Designing an antibody against a DUF465 domain-containing protein

The starting design is an antibody Fv that rests, mainly through its heavy-chain loops, on a helical surface of a bacterial DUF465 domain-containing protein. All structures and binding outcomes here are computed, and none is measured at the bench.

Target sequence: MESEIREKIIGELIASNFEYKRLHKEHGDLEEKITALDKQRHLSPEDERLRKELQKKKLSGKDMMEKMVSKQIAAR

Starting design: VH: QVQLVQSGAELKKPGASVKLSCKASGYTVTYRFMSWVKQATGQGLEWIGEIVFSVGSAYYNEKFKGRATLTADKSTSTAYMELRSLRSEDSAVYFCARELSRETLDIWGTGTTVTVSS VL: DIQMTQSPSSLSASVGDRVTITCKASDHIDNWLAWYQQKPGQAPRLLISGASTLQTGVPSRFSGSGTGKDYTLTISSLQPEDFATYYCQQNIKSSLTFGGGTKVEIK

Predicted complex (target, then binder):
């Protein structure tokens, strides 16, 4: 019941909020890049730093999306 | 290896419905969109719509609203397109294609041929 | 919706020729444009995103350029395997539209 309301709100944000749709798609892109790095047996120091930055960016984007969803829930 | 496997060819009569499937493998579908694209024989490409796996929301080209229905099952990584009230003009190859950010279609299925004949 | 007009609709060229295909949008699309290649009996293949960004595995003889409403795909030295139909696609709007295609034939 609560998850159904949340999914409906996410669908509405994807449809009407350009920034939310961008963050949602970027999350998928970041997951794929991190997974590609995790498949390598040996990461260079540069790739280790890149992976860390990608993970931080992924978590930051997720936090922003959660805040947008929470705001929309509260406004109902 | 990323791939999209589409269901087999369909032969239908006018007025019938068809439901096509597109199974994704080699990546996590949750945050991804899947597009559906029509190509009639000897013709160009026409976008039907898209669906996001995370919440199952679908968004349509206005031309296909009311006749096309997109659904997705993230537990099986499968997207579906149903087209109702078929006409001879619906005879085409139908592709599914994965969307990245900026809505580029980077991975395409092999297509499903739908033939509508009386 | 944004209309995409490709030209020419078809062309013939020899191996080694420089080939240019143009795509014109009915409104500004700010480099939100992709190019696809489709060989007979196959699905389209993404060549270029963001008007000019070459995809991994695509030969460097392919390049894209343009701004605003006017975009160009260039094949610097045509190869036999480049016989195909090429499509542009705008993706600035949520409703994606494709150009009508350009069929490239080898003389």
């Amino acid at each position: 019941m609560e998850s159904e309301i949340r999914e409906k709100i996410i669908g509405e944000l994807i449809a009407s909020n350009f920034e939310y749709k961008r963050l949602h798609k970027e999350h998928g892109d970041l997951e794929e890049k991190i997974t590609a790095l995790d498949k390598q047996r040996h990461l260079s120091p540069e790739d280790e730093r890149l992976r860390k930055e990608l993970q931080k960016k992924k978590l930051s984007g997720k936090d922003m999306m959660e805040k947008m969803v929470s705001k929309q829930i509260a406004a109902r | 290896q990323v791939q999209l496997v589409q269901s087999g060819a369909e032969l239908k009569k006018p007025g019938a419905s068809v439901k096509l499937s597109c199974k994704a493998s080699g990546y996590t579908v949750t945050y991804r969109f899947m597009s559906w694209v029509k190509q009639a024989t000897g013709q160009g490409l026409e976008w039907i719509g898209e669906i996001v796996f995370s919440v199952g929301s679908a968004y349509y080209n206005e031309k296909f609203k009311g006749r096309a229905t997109l659904t997705a099952d993230k537990s099986t990584s499968t997207a579906y397109m149903e087209l109702r009230s078929l006409r001879s003009e619906d005879s085409a190859v139908y592709f599914c294609a994965r969307e990245l950010s900026r809505e580029t279609l980077d991975i395409w299925g092999t297509g499903t041929t739908v033939t509508v004949s009386s | 919706d944004i209309q995409m007009t490709q030209s020419p609709s078809s062309l013939s060229a020899s191996v080694g020729d420089r080939v240019t295909i143009t795509c014109k949008a009915s409104d500004h699309i700010d480099n939100w444009l992709a190019w696809y290649q489709q060989k007979p009996g196959q699905a389209p293949r993404l060549l270029i995103s963001g008007a000019s960004t070459l995809q991994t595995g695509v030969p460097s003889r392919f390049s894209g350029s343009g701004t605003g409403k006017d975009y160009t795909l260039t094949i610097s030295s045509l190869q036999p395997e480049d016989f195909a139909t090429y499509y542009c696609q705008q993706n600035i709007k949520s409703s994606l539209t494709f150009g009508g295609g350009t069929k490239v034939e080898i003389k």

Numbering runs sequentially along each chain. Heavy-chain Arg32 and Arg98 face an acidic patch formed by target Asp29 and Glu32, while heavy-chain Glu50, Glu99 and Glu103 meet a basic patch formed by target Lys21 and Lys25. Heavy-chain Tyr31, Phe33, Val55 and Tyr59 supply packing along the target, from Glu7 to His27.

1. Would you expect changing heavy-chain arginine 32 to phenylalanine and leucine 100 to tyrosine to loosen the antibody's hold? Prediction: Yes, it loosens greatly. Arg32 forms salt bridges with target Asp29 and Glu32 and hydrogen-bonds to the backbone of target Gly28, none of which a phenyl ring can do. Leu100 only grazes the target. The candidate cannot be placed reliably, and the two changes cannot yet be judged separately.

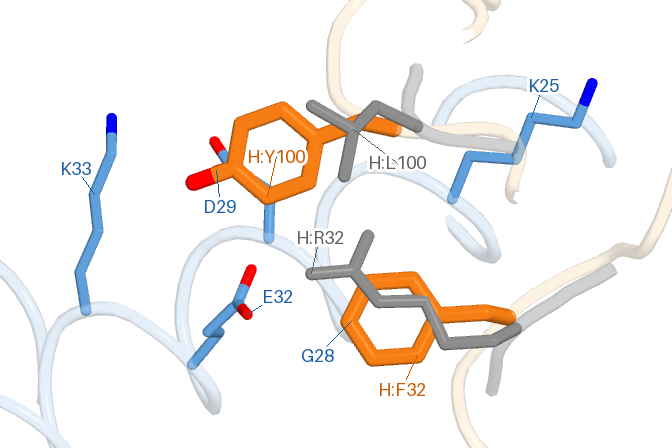
Heavy-chain arginine 32 to phenylalanine and leucine 100 to tyrosine near target Lys25, Asp29 and Glu32, with old side chains gray, new ones orange and target residues blue. Throughout, dashed lines are the polar contacts of just the one model drawn; the description keeps to bonds found in a majority of the models.

2. What happens to target engagement on changing heavy-chain tyrosine 31 to arginine, serine 54 to threonine and valine 55 to isoleucine? Prediction: Probably much weaker engagement. Originally, Tyr31 lies against target His24 and His27, Ser54 hydrogen-bonds to that same His24, and Val55 touches target Glu7 and Ile10. Losing the aromatic ring beside the histidines is a plausible cause, but there is no trustworthy pose to check this against.

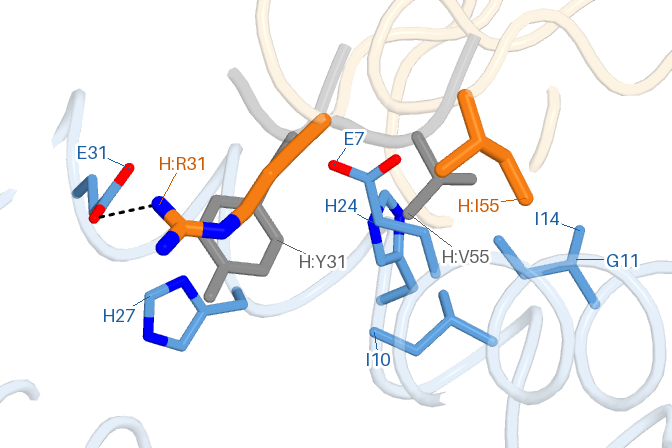
Heavy-chain tyrosine 31 to arginine and valine 55 to isoleucine, with target Glu7, Ile10, His24 and His27.

3. Is the antibody a worse binder than the starting design after changing only heavy-chain arginine 32 to phenylalanine? Prediction: Yes, it binds far worse. This change alone leaves the complex without a dependable arrangement, suggesting that the arginine's charge and hydrogen bonding anchor the antibody at the acidic patch. The starting design remains the best design so far.

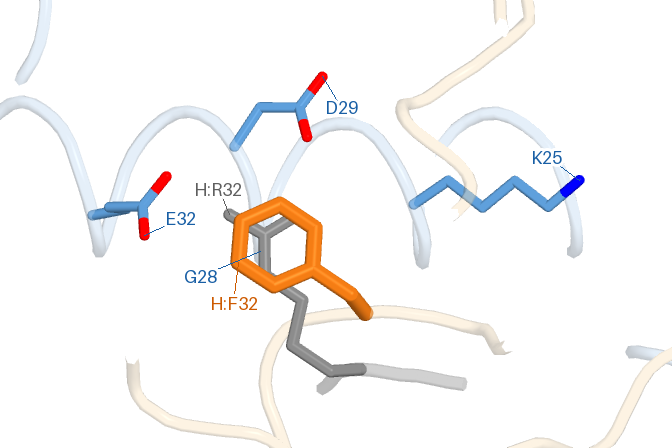
Heavy-chain arginine 32 to phenylalanine, with target Gly28, Asp29 and Glu32.

4. Is it bad news for binding to change heavy-chain serine 54 to arginine, heavy-chain valine 55 to isoleucine and light-chain tryptophan 32 to tyrosine? Prediction: No, good news: binding rises. The longer Arg54 keeps the hydrogen bond to target His24, lies against that ring and reaches target Tyr20 with another hydrogen bond. The backbone of heavy-chain Tyr31 also gains a bond to target His24. Ile55 touches the same residues as valine, and neither light-chain side chain makes a steady contact here. The arginine's reach is an attractive explanation, though it is not tested alone. All three changes carry forward.

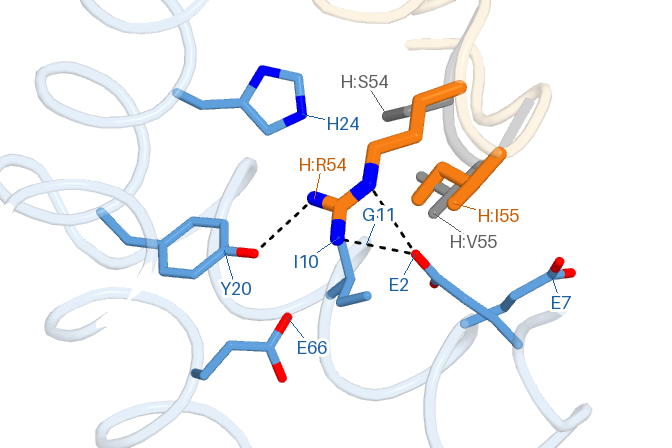
Heavy-chain serine 54 to arginine and valine 55 to isoleucine, with target Glu7, Ile10, Tyr20 and His24.

5. Should changing heavy-chain leucine 100 to glycine loosen the hold? Prediction: No, it tightens it. Both residues merely brush target Lys25 and Asp29, so the contacts do not explain the gain. Perhaps glycine lets the loop settle more comfortably. Gly100 joins the best design so far.

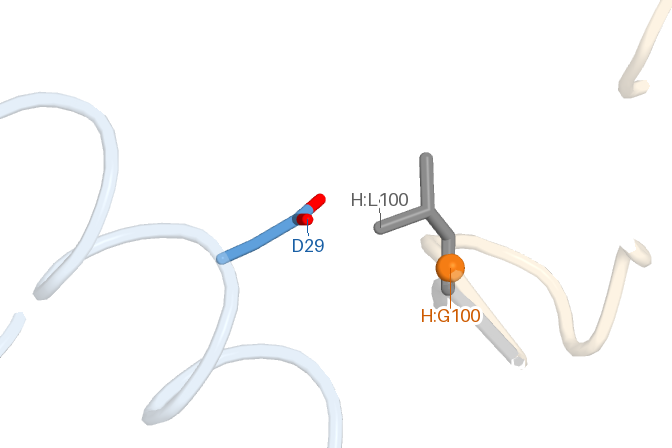
Heavy-chain leucine 100 to glycine, beside target Asp29.

6. How does engagement respond to changing heavy-chain arginine 32 to phenylalanine and serine 101 to alanine? Prediction: It probably becomes much weaker. Ser101 rests against target Asp29 beforehand, but the candidate's pose is too uncertain to show what alanine does. Removing the Arg32 salt bridges could account for the whole loss, as candidate 3 suggests. This pair is set aside.

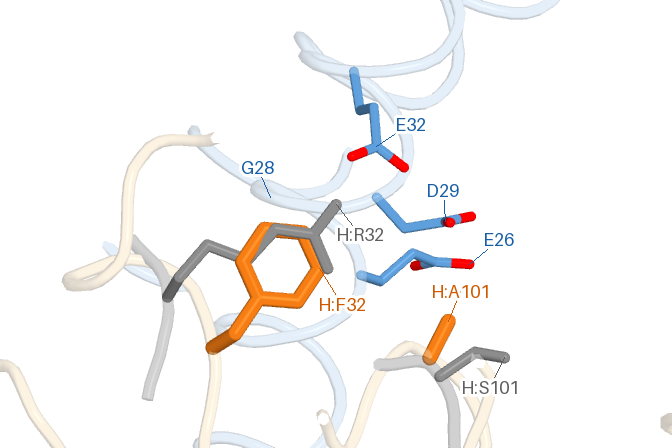
Heavy-chain arginine 32 to phenylalanine and serine 101 to alanine, with target Glu26, Asp29 and Glu32.

7. Does changing heavy-chain serine 101 to alanine and threonine 104 to proline give a worse binder than the best design so far? Prediction: No, it binds better. Where serine leans on target Asp29, Ala101 nestles against target Lys25 and Glu26 and uses its backbone to hydrogen-bond to Asp29. The gain comes even though heavy-chain Glu103 loses its packing and salt bridge with target Lys25. Position 104 makes no lasting contact either way, but proline may stiffen the loop, so either change could be responsible. Both are kept.

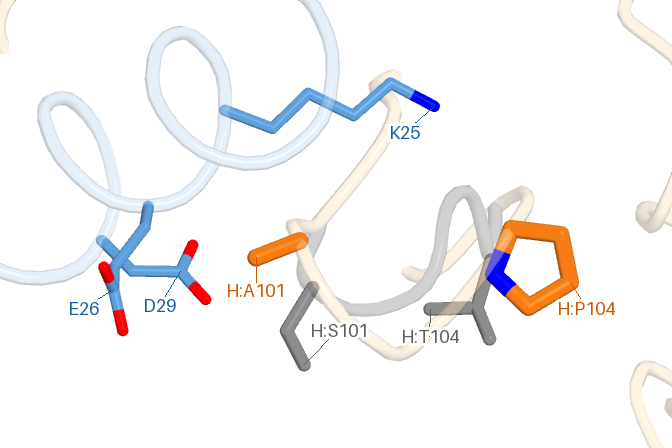
Heavy-chain serine 101 to alanine and threonine 104 to proline, with target Lys25, Glu26 and Asp29.

8. Does binding suffer on changing heavy-chain arginine 54 to asparagine, arginine 98 to asparagine and glutamate 103 to aspartate? Prediction: Yes, it suffers badly. Asn54 still hydrogen-bonds to target His24 but gives up the packing there and the bond to target Tyr20. Asn98 loses the salt bridge to target Glu32, and heavy-chain Arg32 loses its bond to target Gly28. Asp103 avoids the glutamate's close approach to negatively charged target Asp29, and new contacts appear elsewhere, but these apparently cannot make up for the two arginines. The changes are dropped.

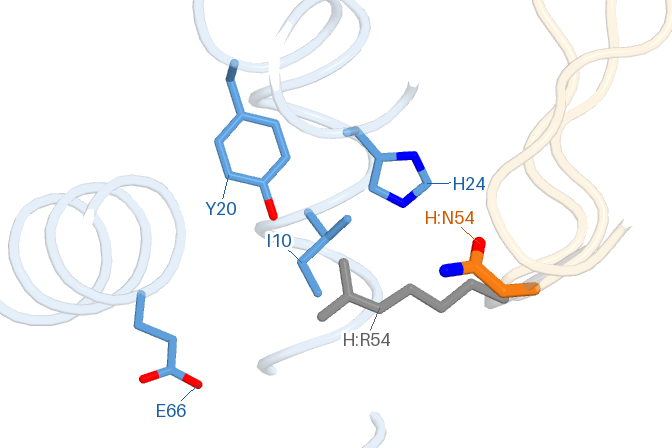
Heavy-chain arginine 54 to asparagine, with target Tyr20 and His24.

9. Would you expect a looser hold after changing heavy-chain tyrosine 27 to threonine, arginine 98 to glutamine and glycine 100 to proline? Prediction: Yes, it loosens. Thr27 makes fuller contact with target Glu32 than tyrosine does, but neutral Gln98 loses the salt bridge to that residue. Pro100, like glycine, hardly meets the target. As in candidate 8, the bond from heavy-chain Arg32 to target Gly28 disappears, hinting that Arg98 also helps position the other arginine. None of these changes is kept.

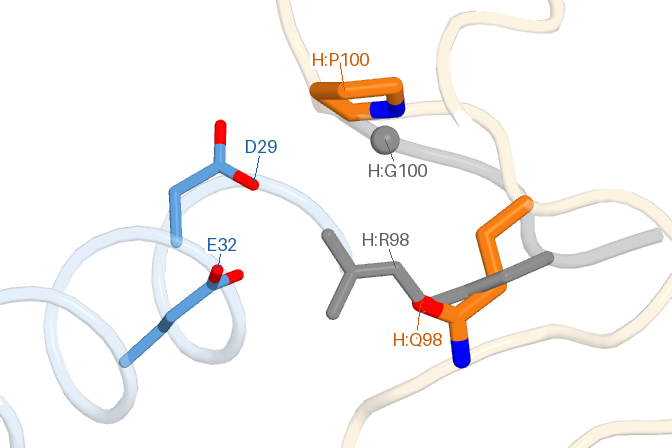
Heavy-chain glycine 100 to proline and arginine 98 to glutamine, with target Asp29 and Glu32.

10. What follows for engagement from changing heavy-chain tyrosine 31 to valine and tyrosine 59 to arginine? Prediction: Probably far weaker engagement. Tyr31 covers target His24 and His27, while Tyr59 lies on target Ile14 and Ala15 and hydrogen-bonds to the backbone of target Gly11. No reliable pose emerges. Valine may be too small for the first site, and a charged arginine may suit the nonpolar second site poorly. Both tyrosines stay.

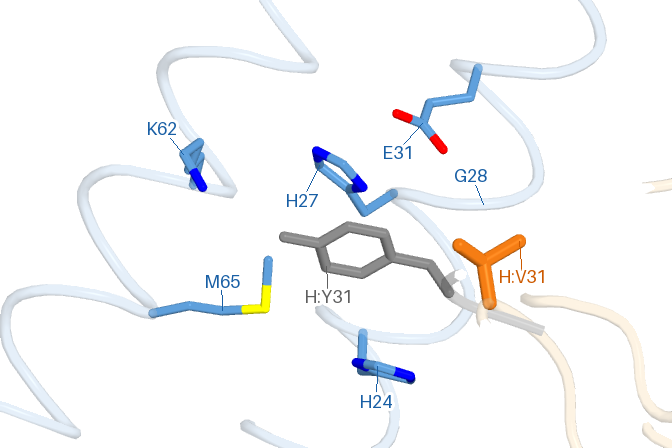
Heavy-chain tyrosine 31 to valine, with target His24 and His27.

11. Is binding worse than in the best design so far after changing heavy-chain arginine 32 to tryptophan, phenylalanine 33 to serine and isoleucine 55 to asparagine? Prediction: Yes, far worse. Tryptophan cannot replace the arginine's salt bridges. Serine lacks the ring that spans target Ile14, Lys21, His24 and Lys25, and asparagine is a polar substitute beside target Ile10. Any of these could contribute, and with its placement unresolved, the candidate offers no way to choose among them. It is discarded.

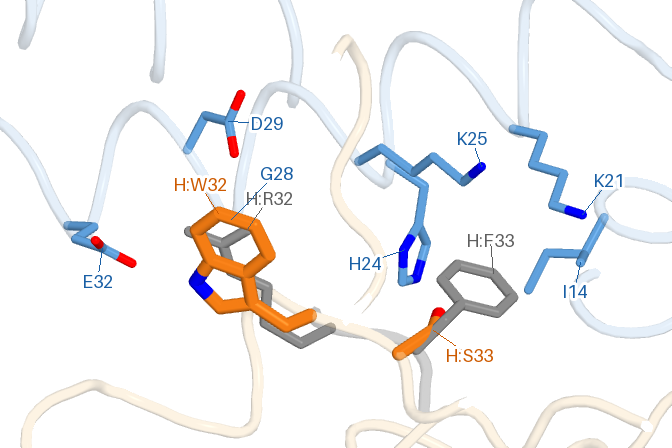
Heavy-chain arginine 32 to tryptophan and phenylalanine 33 to serine, laid onto the earlier design's pose, with target Ile14, Lys21, Asp29 and Glu32.

12. Is changing light-chain serine 94 to arginine bad news for binding? Prediction: Yes, binding suffers. Serine hydrogen-bonds to target Lys21. Arginine instead reaches the backbone of target Ile14 and Ala15, while bringing its positive charge close to that lysine. Heavy-chain Ala101 also loses its packing with target Lys25 and its bond to target Asp29. Repulsion and these losses seem to outweigh the new hydrogen bonds, and serine stays.

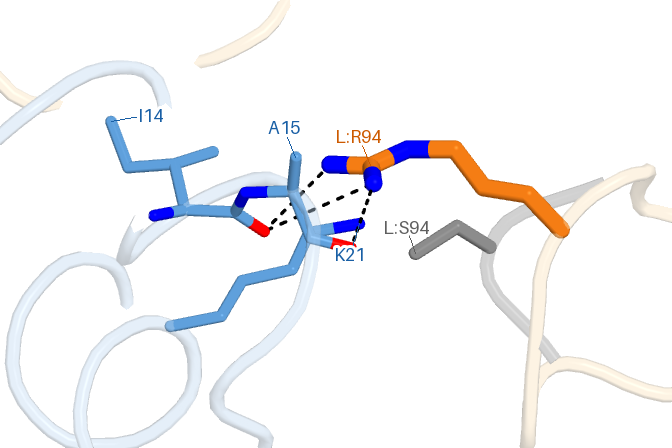
Light-chain serine 94 to arginine, with target Ile14, Ala15 and Lys21.

13. Will the hold loosen on changing heavy-chain glutamate 50 to threonine and isoleucine 55 to phenylalanine? Prediction: Yes, by a wide margin. Threonine cannot reproduce the Glu50 salt bridge to target Lys21, and phenylalanine may be too bulky where Ile55 meets target Glu7 and Ile10. The complex is too uncertain for new contacts to be read, and neither change is retained.

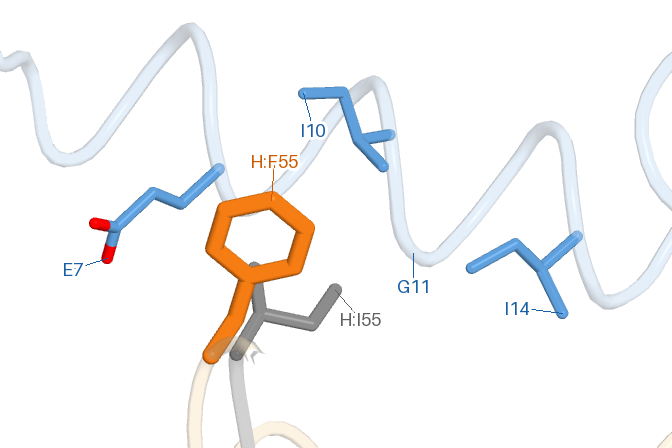
Heavy-chain isoleucine 55 to phenylalanine, with target Glu7, Ile10 and Ile14.

14. What does changing heavy-chain glutamate 50 to tyrosine do to engagement? Prediction: It probably weakens it greatly. Tyrosine hydrogen-bonds to target Lys21 and lies along it, and heavy-chain Val52 gains contact with target Ile14. Yet the salt bridge is gone, as is the bond from heavy-chain Arg54 to target Tyr20. This single change suggests that extra packing is a poor trade for a negative charge opposite the lysine. Glu50 stays.

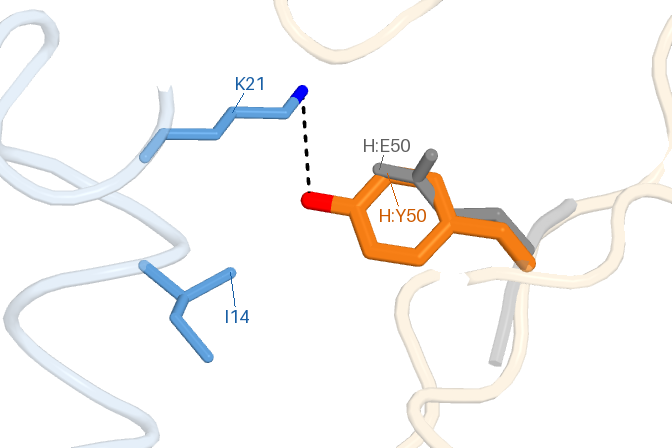
Heavy-chain glutamate 50 to tyrosine, with target Ile14 and Lys21.

15. Does the antibody fall behind the best design so far after changing heavy-chain arginine 32 to glutamate, serine 57 to asparagine and tyrosine 59 to valine? Prediction: Yes, it binds far worse. No convincing pose is found. In the previous arrangement, the new glutamate would face like charges on target Asp29 and Glu32, and valine would lack the tyrosine's broad ring and its bond to target Gly11. Ser57 only skims that glycine, so its replacement seems a less likely cause.

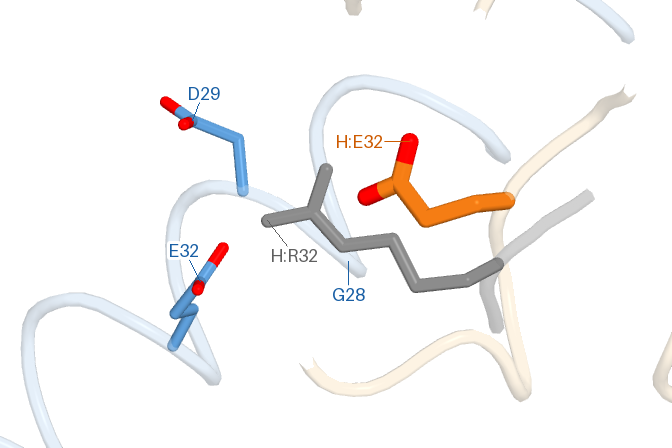
Heavy-chain arginine 32 to glutamate, with target Gly28, Asp29 and Glu32.

The best design overall is candidate 7, which has a confidently modelled interface and is predicted to bind far better than the start. It carries heavy-chain Arg54, Ile55, Gly100, Ala101 and Pro104, together with light-chain Tyr32, which in the final complex rests against target Phe18.

Final design: VH: QVQLVQSGAELKKPGASVKLSCKASGYTVTYRFMSWVKQATGQGLEWIGEIVFRIGSAYYNEKFKGRATLTADKSTSTAYMELRSLRSEDSAVYFCAREGAREPLDIWGTGTTVTVSS VL: DIQMTQSPSSLSASVGDRVTITCKASDHIDNYLAWYQQKPGQAPRLLISGASTLQTGVPSRFSGSGTGKDYTLTISSLQPEDFATYYCQQNIKSSLTFGGGTKVEIK

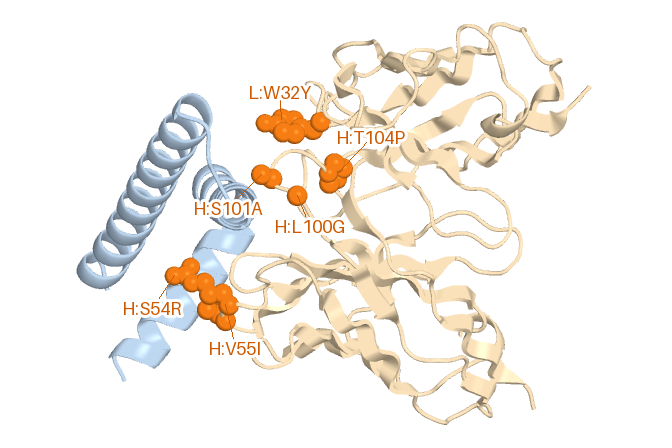
The whole final complex, with the target pale blue, the antibody pale orange and side chains that differ from the start as orange spheres.

What, then, does this target want from a binder? The predictions favor complementary charges: heavy-chain Arg32 and Arg98 facing the target's Asp29 and Glu32 patch, and heavy-chain Glu50 and Glu99 facing target Lys21 and Lys25. The case is clearest for Arg32 and Glu50, where single changes cause large predicted losses.

Around those charges, they favor aromatic rings at heavy-chain 31, 33 and 59, a long hydrogen-bond donor at heavy-chain 54 and an aliphatic side chain at heavy-chain 55, although this evidence comes from combined changes. In the third heavy-chain loop, they favor glycine over leucine at 100, and alanine at 101 together with proline at 104. They argue against removing the paired charges, stripping away the aromatic packing, or replacing the small, polar light-chain Ser94 with a positive side chain beside target Lys21, even when the replacement brings new contacts.